# Editing a helical minibinder against MetN

How can a small helical protein cover a hydrophobic patch while satisfying the polar loops and charged side chains around it? That is the problem posed by this site on the methionine import ATP-binding protein MetN from Rhizobium meliloti, where phenylalanines and leucines lie among arginines and hydrogen-bonding groups.

Target sequence: MTLPRSEISAGDAVVFDAVSKRFPASGGNTAFTALDNVSLAVARGSITGIIGRSGAGKSTLIRLVNGLEKPSSGKVFVDGVDVGALDEAGLRDLRRSVGMIFQHFNLLSSRTVFGNVALPLEIAGMDRRAIEQRVRPLLELVGLADKHGRYPAELSGGQKQRIGIARALATEPKLLLSDEATSALDPETTQSILELLRRINAELGLTVLLITHEMEVVKAVTSDVAVIDKGEIVERGHTFDVFTHSRHETTRALLSGLAGSKLPEAVARGLKPAAASGDRVVVRLTFFGAAAERPLISQLIQSVGAEVNIIAGTIDEIGGKPYGSLVVAYGADAETSGKAERFFTENGLVTEVLGYVA

Starting binder, 75 residues: MKKFKEILDKILELDPEDAKEMLEVFLNAIEEFLKEFKKKGGDPEDFEEELDEFLDKEEFFVEFMIDLLKARRRR

The two are predicted to dock like this:
């Protein structure tokens, strides 16, 4: 199922058009298909996440965008250019227009902070004065202006990643590729780096394609997301919609690791597919916008006229939009359930029966 | 190990000064990978797979740098 793309401006920064990638058998390894008929568009100016389990095809997608792999069939377009049709010179031009942010930083230890950020510009033949004029504002942007003369060994992981981001921006790219850029960072540092990426996207209008296995990263920074499983895009759309209306089991499995989304183990173990007399139904309620600000539980209890137990829940935001999820239990008898269902419908709540408990 | 050797061969095609610098970056990245693997209590049975994923990412960086360095020489 396809959700509407973000409407920032016309056109797409990256298009995968019916892309398949197969790797032949070699050295005792069996042949395998890394991507199977993948179609995906990355809207210009978006922060788009690609998420999936290890081996799902995420790295292959990035390598196709950067021209390090060719598709077995289909086409990849970057800013309207068919990557597969490029010769060696064209691929070098493409790679200069695509900024790469690396998981393990990959900074040159013999160069200062300034020297690392300046390197792509030096190689492009830019004169020293122009390099200083380009690099100094980038160091300000990433918060390292006062450390320009320091060497990478003197810096924290978060500071190293900020250098990597500044280096990626040096050539004024049209697209940033982030391949697990926060996976080696602690949670507080991760949040700081994600805020920086969000600011770069907003202030520079820059398209960001972010590969991660962490749904918390997707939740925090992306506007659009695609879920890849076993070489196929199984779900895609606005991040808010995918999080709140996930349709594919792989997506739900990835979301189940988020705080507040799991049932307590004792409840989960007792969960039955059908009600016996005297059982309670366990229902997940999802609510958005104005509904997330209402006293829903008290109103539900009043409407049902019976006890309602809260099993789990989260009140949060996704992309700045209010979101709530509650798991409740109440009598499974027809009268009680009928009143509850009427309340859910009248209040526009999205509901999912999870099962029954004694 | 085939990917490791391929990366090393690509680095050694560079001029000696560039090759030395790239080897240092590569060795530092390997050290970081090994520290992370030990810190998380990595299962030895998973080591080869995780190493392969790490090397795929480092190949990205090596190709990126080689492309930049070759563009300089052709100016």
């Amino acid at each position: 199922m396809t959700l509407p793309r973000s409407e920032i401006s016309a056109g797409d920064a990256v298009v995968f058009d019916a892309v398949s990638k197969r790797f032949p058998a070699s050295g005792g390894n069996t042949a395998f298909t890394a991507l199977d008929n993948v179609s995906l568009a990355v809207a210009r100016g978006s922060i788009t996440g690609i998420i999936g389990r290890s081996g799902a095809g995420k790295s292959t997608l990035i390598r196709l965008v950067n021209g390090l792999e060719k598709p077995s069939s289909g086409k990849v377009f970057v800013d309207g250019v068919d990557v597969g049709a490029l010769d060696e010179a064209g691929l070098r031009d493409l790679r200069r227009s695509v900024g790469m942010i690396f998981q393990h930083f990959n900074l040159l230890s013999s160069r200062t902070v300034f020297g690392n950020v300046a390197l792509p510009l030096e190689i492009a033949g830019m004169d020293r004065r122009a390099i200083e004029q380009r690099v100094r504002p980038l160091l300000e942007l990433v918060g390292l202006a006062d450390k320009h003369g320091r060497y990478p060994a003197e810096l924290s992981g978060g500071q190293k990643q900020r250098i990597g981001i500044a280096r990626a921006l040096a050539t004024e790219p049209k697209l940033l590729l982030s391949d697990e850029a926060t996976s080696a960072l602690d949670p507080e540092t991760t949040q700081s780096i994600l805020e920086l990426l969000r600011r770069i996207n907003a202030e520079l209008g820059l398209t960001v394609l972010l590969i991660t296995h962490e749904m918390e990263v997707v939740k925090a920074v992306t506007s659009d997301v695609a879920v890849i499983d076993k070489g196929e895009i199984v779900e895609r759309g606005h991040t808010f919609d995918v999080f709140t209306h996930s349709r594919h089991e792989t997506t739900r499995a990835l979301l189940s690791g988020l705080a507040g989304s799991k049932l307590p183990e004792a409840v989960a173990r007792g969960l039955k597919p059908a009600a016996a007399s005297g059982d309670r139904v366990v229902v997940r309620l999802t609510f958005f916008g104005a509904a997330a600000e209402r006293p829903l539980i008290s109103q539900l209890i009043q409407s049902v006229g019976a006890e309602v137990n809260i099993i789990a829940g989260t009140i949060d935001e996704i992309g700045g939009k209010p979101y709530g999820s509650l798991v409740v239990a109440y009598g499974a008898d027809a009268e009680t359930s009928g009143k509850a269902e009427r309340f859910f419908t009248e209040n526009g709540l999205v509901t999912e029966v999870l099962g029954y408990v004694a | 190990m085939k990917k490791f050797k391929e990366i090393l061969d690509k680095i050694l095609e560079l001029d000696p000064e560039d090759a030395k610098e790239m080897l240092e970056v590569f060795l530092n990245a390997i050290e970081e990978f090994l520290k992370e693997f030990k810190k998380k209590g990595g299962d030895p049975e998973d080591f080869e797979e995780e190493l392969d994923e790490f090397l795929d990412k480092e190949e990205f960086f090596v190709e990126f740098m080689i492309d930049l360095l070759k563009a300089r020489r052709r100016r």

All structures and binding effects described here are computed predictions, not experimental measurements.

The binder meets the target through its second and third helices. Each mutant is built from, and compared with, the parent sequence, meaning the best design up to that point.

## A71E

Binder A71, late in helix 3, rests against target R92. Replacing it with glutamate leaves predicted binding about the same, so the parent sequence stays. E71 adds a salt bridge to R92, but binder F64 and R72 lose their contacts with target F102 and I123, which may offset the gain.

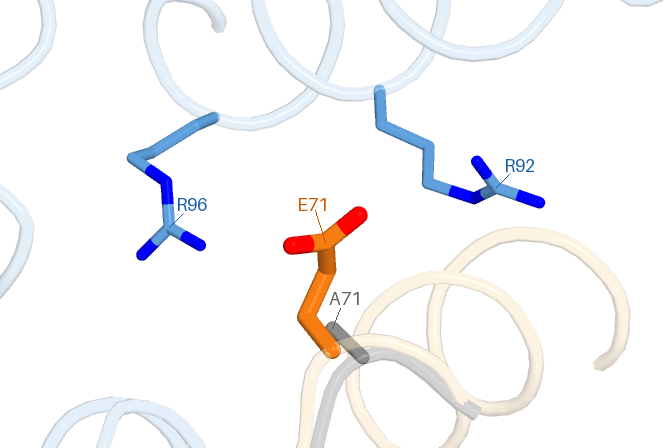
The A71E edit beside target R92 and R96, with the old side chain in gray, the new one in orange and target residues in blue. The close-ups each come from a single predicted structure, whose polar contacts are dashed; a bond that most other predictions lack is treated as absent in the text.

## F61K

Binder F61, in helix 3, lies against target F102 and N106. Lysine here is predicted to destabilize the complex and is not kept. The mutant cannot be placed reliably on the target, so its contacts are unknown. A flexible, charged chain is probably a poor substitute for a ring beside F102.

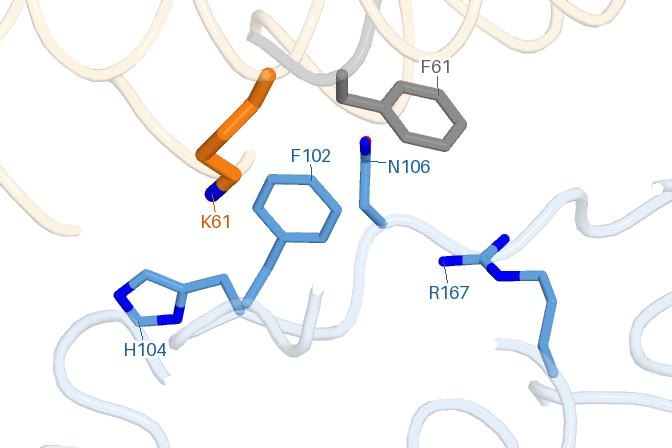
The F61K edit with target F102, H104, N106 and R167.

## E53L

In helix 3, binder E53 forms a hydrogen bond with target S54. With leucine, the modelled interface is about as good as before, and the edit is set aside. L53 touches S54 without the hydrogen bond, suggesting that this bond contributes little or that packing can replace it.

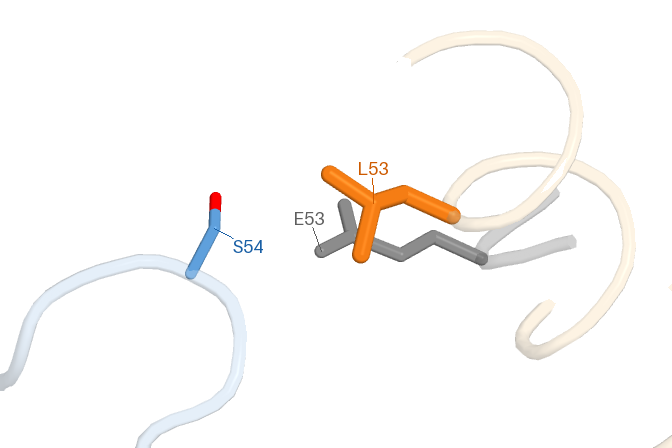
The E53L edit next to target S54.

## F60T

The ring of binder F60, in helix 3, spans target I62, R63, L68, M100 and F102. Exchanging it for threonine is predicted to improve binding, and this mutant becomes the parent sequence.

T60 lies against target R63 and hydrogen-bonds to it. Binder F64 moves from target F102 to N66, binder K57 reaches target D179, and binder E21 pairs with target R111. A small polar group may suit the spot beside R63 better than a bulky ring. Touching more of the target does not necessarily make a side chain more useful.

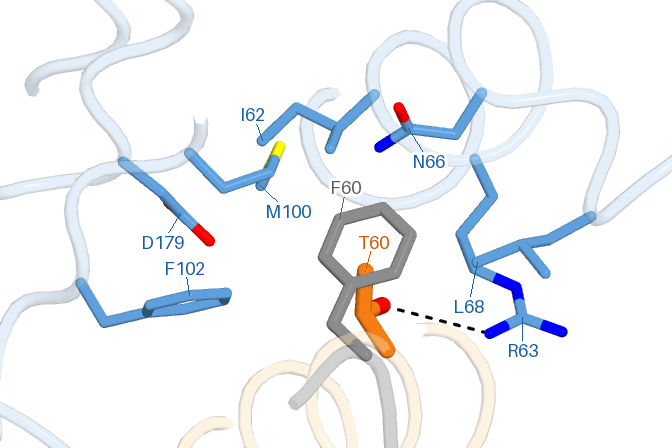
The F60T edit among target I62, R63, N66, L68, M100, F102 and D179.

## E36V, E58D, F61Y and E63L

Binder E36, in helix 2, hydrogen-bonds to target Q103 and H104 and touches A184. In helix 3, E58 bonds to target N106, F61 contacts target F102 and N106, and E63 pairs with target R63 while touching target L68. Together, the edits are predicted to impair binding, and the mutant is dropped.

V36 has no lasting contact, and L63 keeps the packing but loses the salt bridge. D58 bonds to target H104 and N106, and Y61 to the N106 backbone. The lost glutamate interactions may outweigh these gains, though no single edit can be blamed.

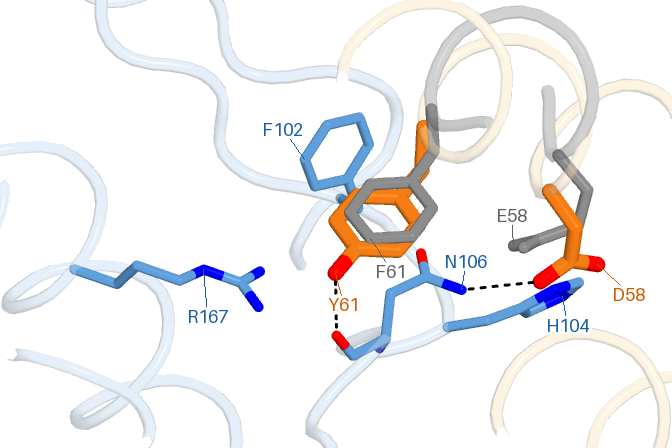
The F61Y and E58D edits with target F102, H104, N106 and R167.

## E63Q

This edit removes the charge from binder E63, the partner of target R63 and a neighbour of target L68. Predicted binding is essentially unchanged, and the parent sequence stands. Q63 touches target L68 and R95, while binder E59 takes up a salt bridge with R63. A nearby acid can apparently cover for the missing one.

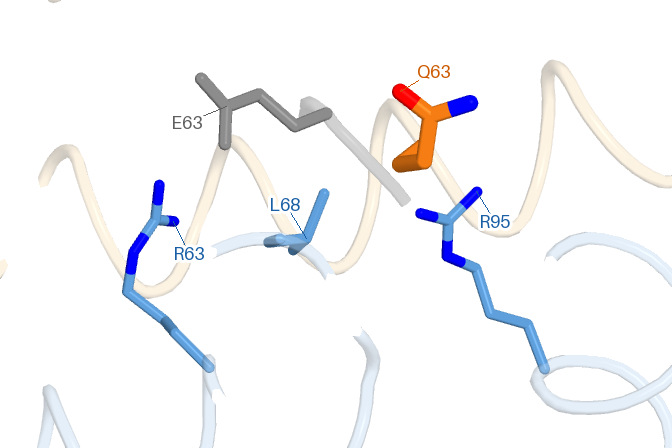
The E63Q edit near target R63, L68 and R95.

## F33E

Binder F33, in helix 2, leans on target H104. When it becomes glutamate, the modelled interface deteriorates, so F33 stays. E33 hydrogen-bonds to H104, but binder E36 loses its own bond to that histidine, and binder E32 loses its salt bridge with target K160. Crowding another acid between these glutamates may disturb both.

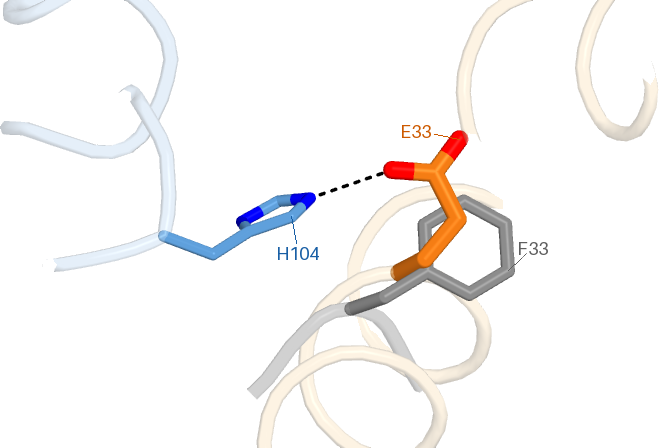
The F33E edit beside target H104.

## F61Y

Here the only edit adds a hydroxyl to binder F61, the ring against target F102 and N106. It is predicted to stabilize the complex greatly and is carried forward.

Y61 retains both contacts. Over in helix 2, binder E24 gains a hydrogen bond to the backbone of target S109, and binder N28 bonds to target S109 and the L107 backbone. Tyrosine may favor a better seating of the whole binder, although its own contacts do not explain so large a gain. The same edit was part of the discarded mutant with E36V, E58D and E63L, showing how a group can conceal a useful change.

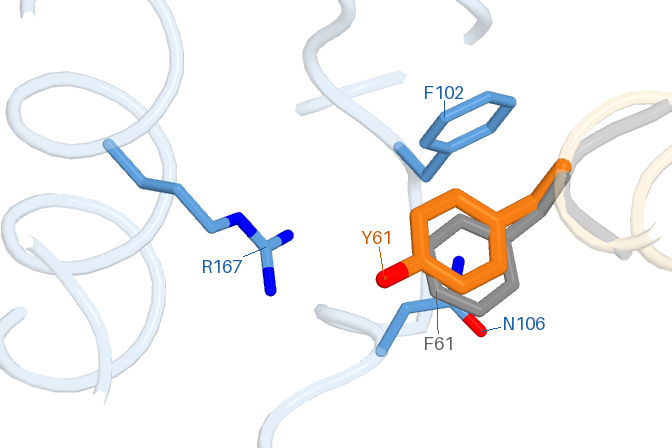
The F61Y edit with target F102, N106 and R167.

## K2E, E21I, D67K and A71E

Binder K2, in helix 1, grazes target S26 and G27, while E21, in helix 2, touches target L108 and pairs with R111. In helix 3, D67 contacts target R92 and forms a salt bridge with R95, and A71 also touches R92. The modelled interface improves, and all four edits enter the parent sequence.

E71 now forms salt bridges with target R95 and R96, and I21 offers target L108 a nonpolar partner. E2 only brushes target N29. K67 lies against target L68 and R95, despite sharing the arginine's charge. The new salt bridges plausibly help, but A71E alone made no clear difference earlier, so the credit belongs to the combination.

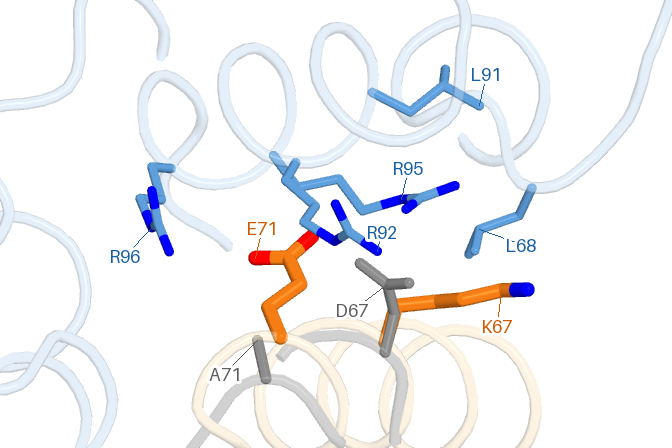
The D67K and A71E edits among target L68, L91, R92, R95 and R96.

## V25A, K57E, E63M and K67A

Binder V25, in helix 2, contacts target N106 and L108. In helix 3, K57 skims target F102, Q103, D179 and E180, E63 pairs with target R63, and K67 sits by target L68 and R95. The mutant shows no clear change in predicted binding and is not adopted.

A25 loses L108, E57 approaches the like-charged E180, and M63 touches R63 without a salt bridge. In return, A67 removes a positive charge beside R95, and binder D56 pairs with R63. These effects may roughly cancel.

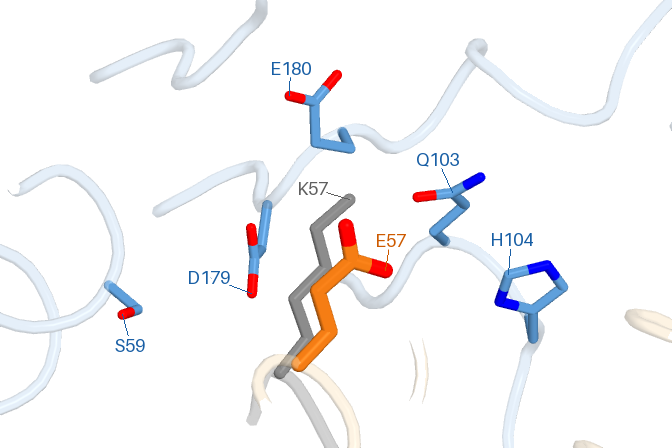
The K57E edit with target S59, Q103, H104, D179 and E180.

## E58S

In the current parent sequence, binder E58 makes only glancing contact with target N106. Shortening it to serine is predicted to impair binding, so glutamate is retained. S58 finds no stable partner. The contacts do little to explain this result, though E58 might contribute through longer-range electrostatics or by supporting helix 3.

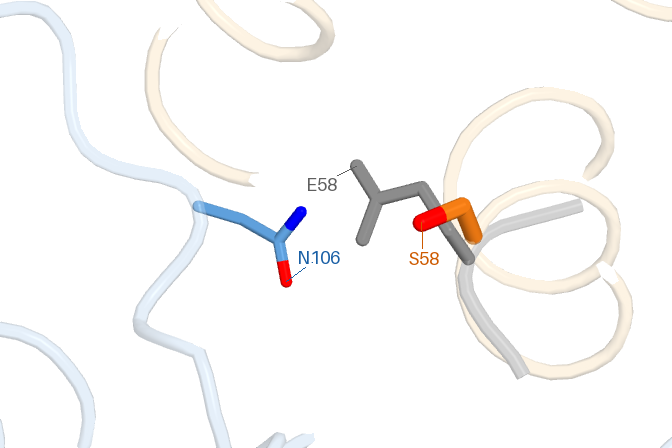
The E58S edit near target N106.

## A29S, F54Y, E59N and F64L

Binder A29, in helix 2, lightly touches target H104 and N106. In helix 3, F54 rests on target H104, E59 grazes target R63, and F64 fits against target N66, R95 and M100. This set is predicted to destabilize the complex severely and is discarded.

Y54 adds a hydrogen bond to H104, while S29 and N59 remain marginal. L64 trades target M100 for target L68, and binder E32 loses its packing against target H104 and F105. Disturbed packing along both helices is a plausible cause, but the edits cannot be separated.

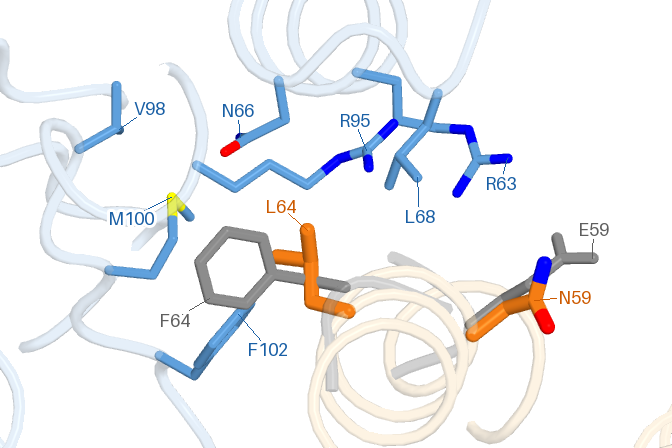
The F64L and E59N edits with target R63, N66, L68, R95, V98, M100 and F102.

## E32Q, E36Q, E63K and R72K

Binder E32, in helix 2, lies across target H104 and F105 and pairs with K160. Binder E36 bonds to target Q103 and H104, E63 pairs with target R63, and R72, in helix 3, touches target I123. With these edits the modelled interface deteriorates, leaving the parent sequence in place.

Each new side chain preserves the old packing, but those salt bridges and hydrogen bonds disappear. Shape alone therefore seems insufficient, although this mutant does not reveal which acid matters most.

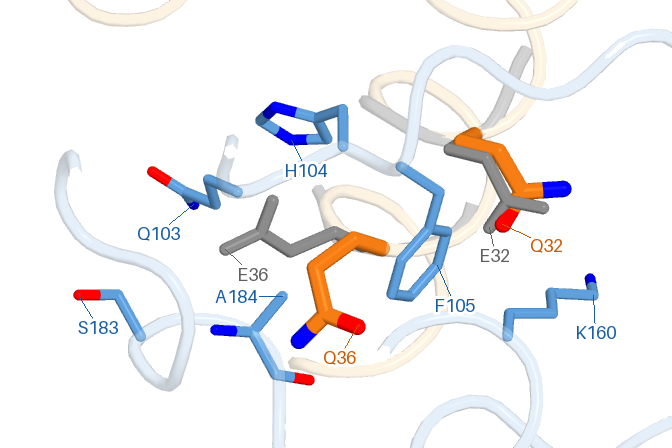
The E36Q and E32Q edits with target Q103, H104, F105, K160, S183 and A184.

## E24W, E32K, E36L and K57E

Binder E24, in helix 2, touches target L108 and hydrogen-bonds to the side chains and backbone of S109 and S110. Binder E32 and E36 engage target K160 and the loop around H104, while K57 sits loosely near target D179. The combination is predicted to impair binding sharply and is rejected.

No dependable bound structure emerges, so any explanation rests on the old contacts. Replacing three acids with bulky, positive and nonpolar side chains probably dismantles the polar network of helix 2.

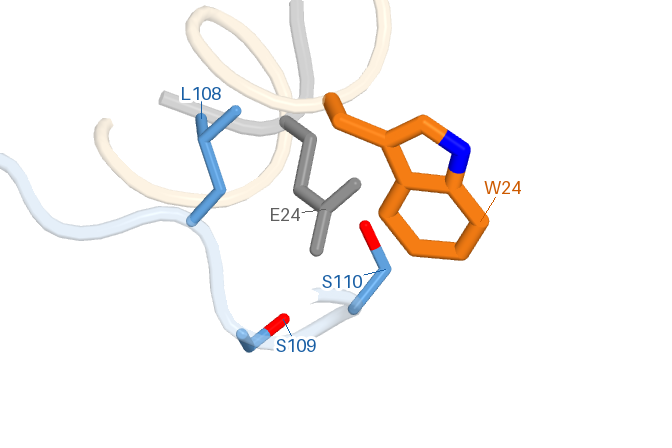
The E24W edit beside target L108, S109 and S110.

## L68Q

The binder's own L68, in helix 3, is only just in reach of target R95, R96 and I123. Glutamine leaves the predicted stability of the complex much as it was and is not carried forward. Q68 merely brushes I123, consistent with a tolerant position at the edge of the interface.

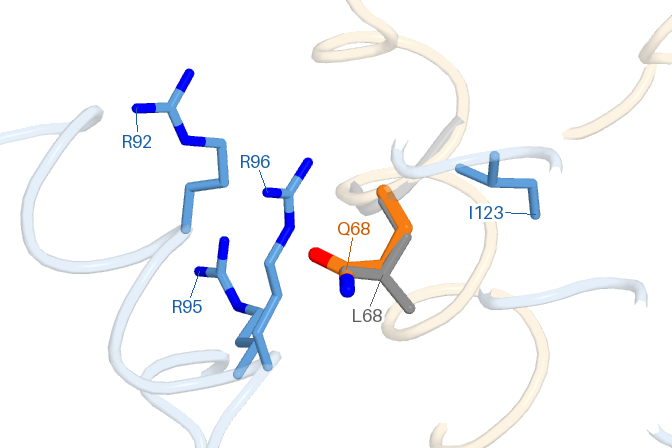
The binder's L68Q edit with target R92, R95, R96 and I123.

## K57E

This mutant reverses only the charge of binder K57, which lightly contacts target F102, Q103, D179 and E180. The modelled interface holds about level, and the parent sequence keeps lysine. E57 settles against F102 and D179, where closer packing may balance repulsion from the aspartate. This suggests that the large loss with E24W, E32K, E36L and K57E came mainly from the helix 2 edits.

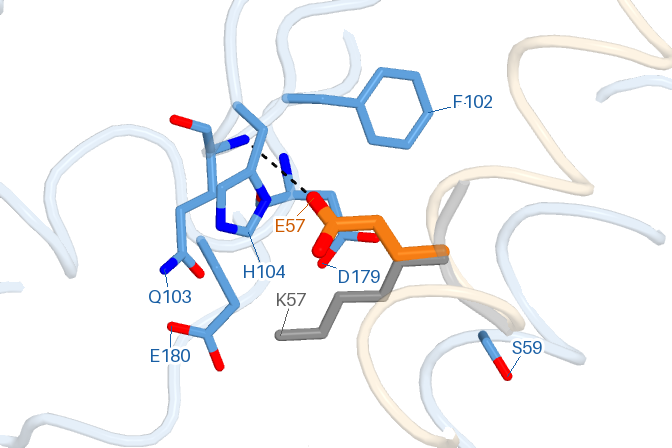
The K57E edit among target S59, F102, Q103, H104, D179 and E180.

## E32Y

Binder E32 combines packing against target H104 and F105 with a salt bridge to K160. Tyrosine is predicted to destabilize the complex greatly, so the edit is not kept.

Y32 still touches both rings but cannot form the salt bridge. Although binder Y61 gains contact with target R167, binder I21, V25 and F33 lose packing against target L108, N106 and H104, respectively. The missing charge, the added bulk or both probably unseat helix 2.

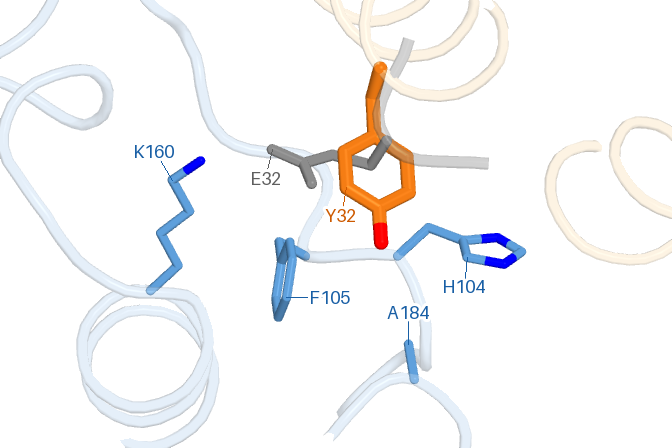
The E32Y edit with target H104, F105, K160 and A184.

## The resulting design

The best design carries K2E, E21I, F60T, F61Y, D67K and A71E. It is predicted to bind far better than the starting binder, and its interface is modelled with confidence.

Final sequence: MEKFKEILDKILELDPEDAKIMLEVFLNAIEEFLKEFKKKGGDPEDFEEELDEFLDKEETYVEFMIKLLKERRRR

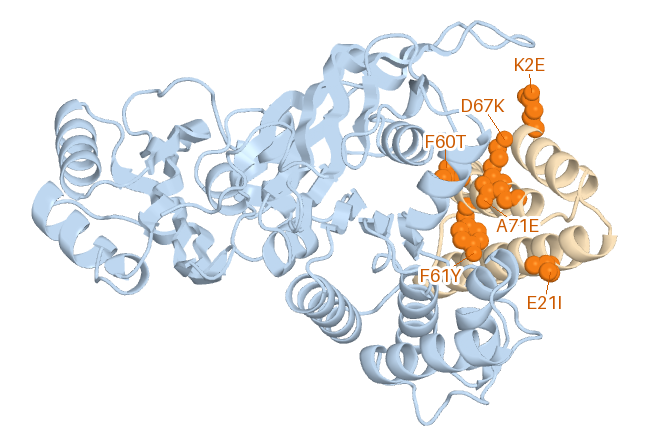
The whole final complex, with the target in pale blue, the binder in pale orange and side chains that differ from the start as orange spheres.

## What this target wants from a binder

On helix 3, the predictions favor tyrosine at binder position 61, against target F102 and N106, and a small polar threonine at 60, beside target R63. These are the gains traced to single edits. They also favor keeping glutamate at 58. Glutamate at 71 near target R95 and R96, and phenylalanines at 54 and 64, have support only from grouped edits.

On helix 2, the predictions favor acids that meet the target's polar groups: binder E32 at target K160 and, on less direct evidence, E36 at target Q103 and H104 and E24 at target S109 and S110. Nonpolar packing accompanies them, with binder F33 against target H104 and binder I21 and V25 against target L108.

Binder positions 53, 57, 63 and 68 tolerate the single edits tried. The predictions argue against lysine at 61, an extra acid at 33, serine at 58, a bulky ring at 32, and stripping the acids from helix 2.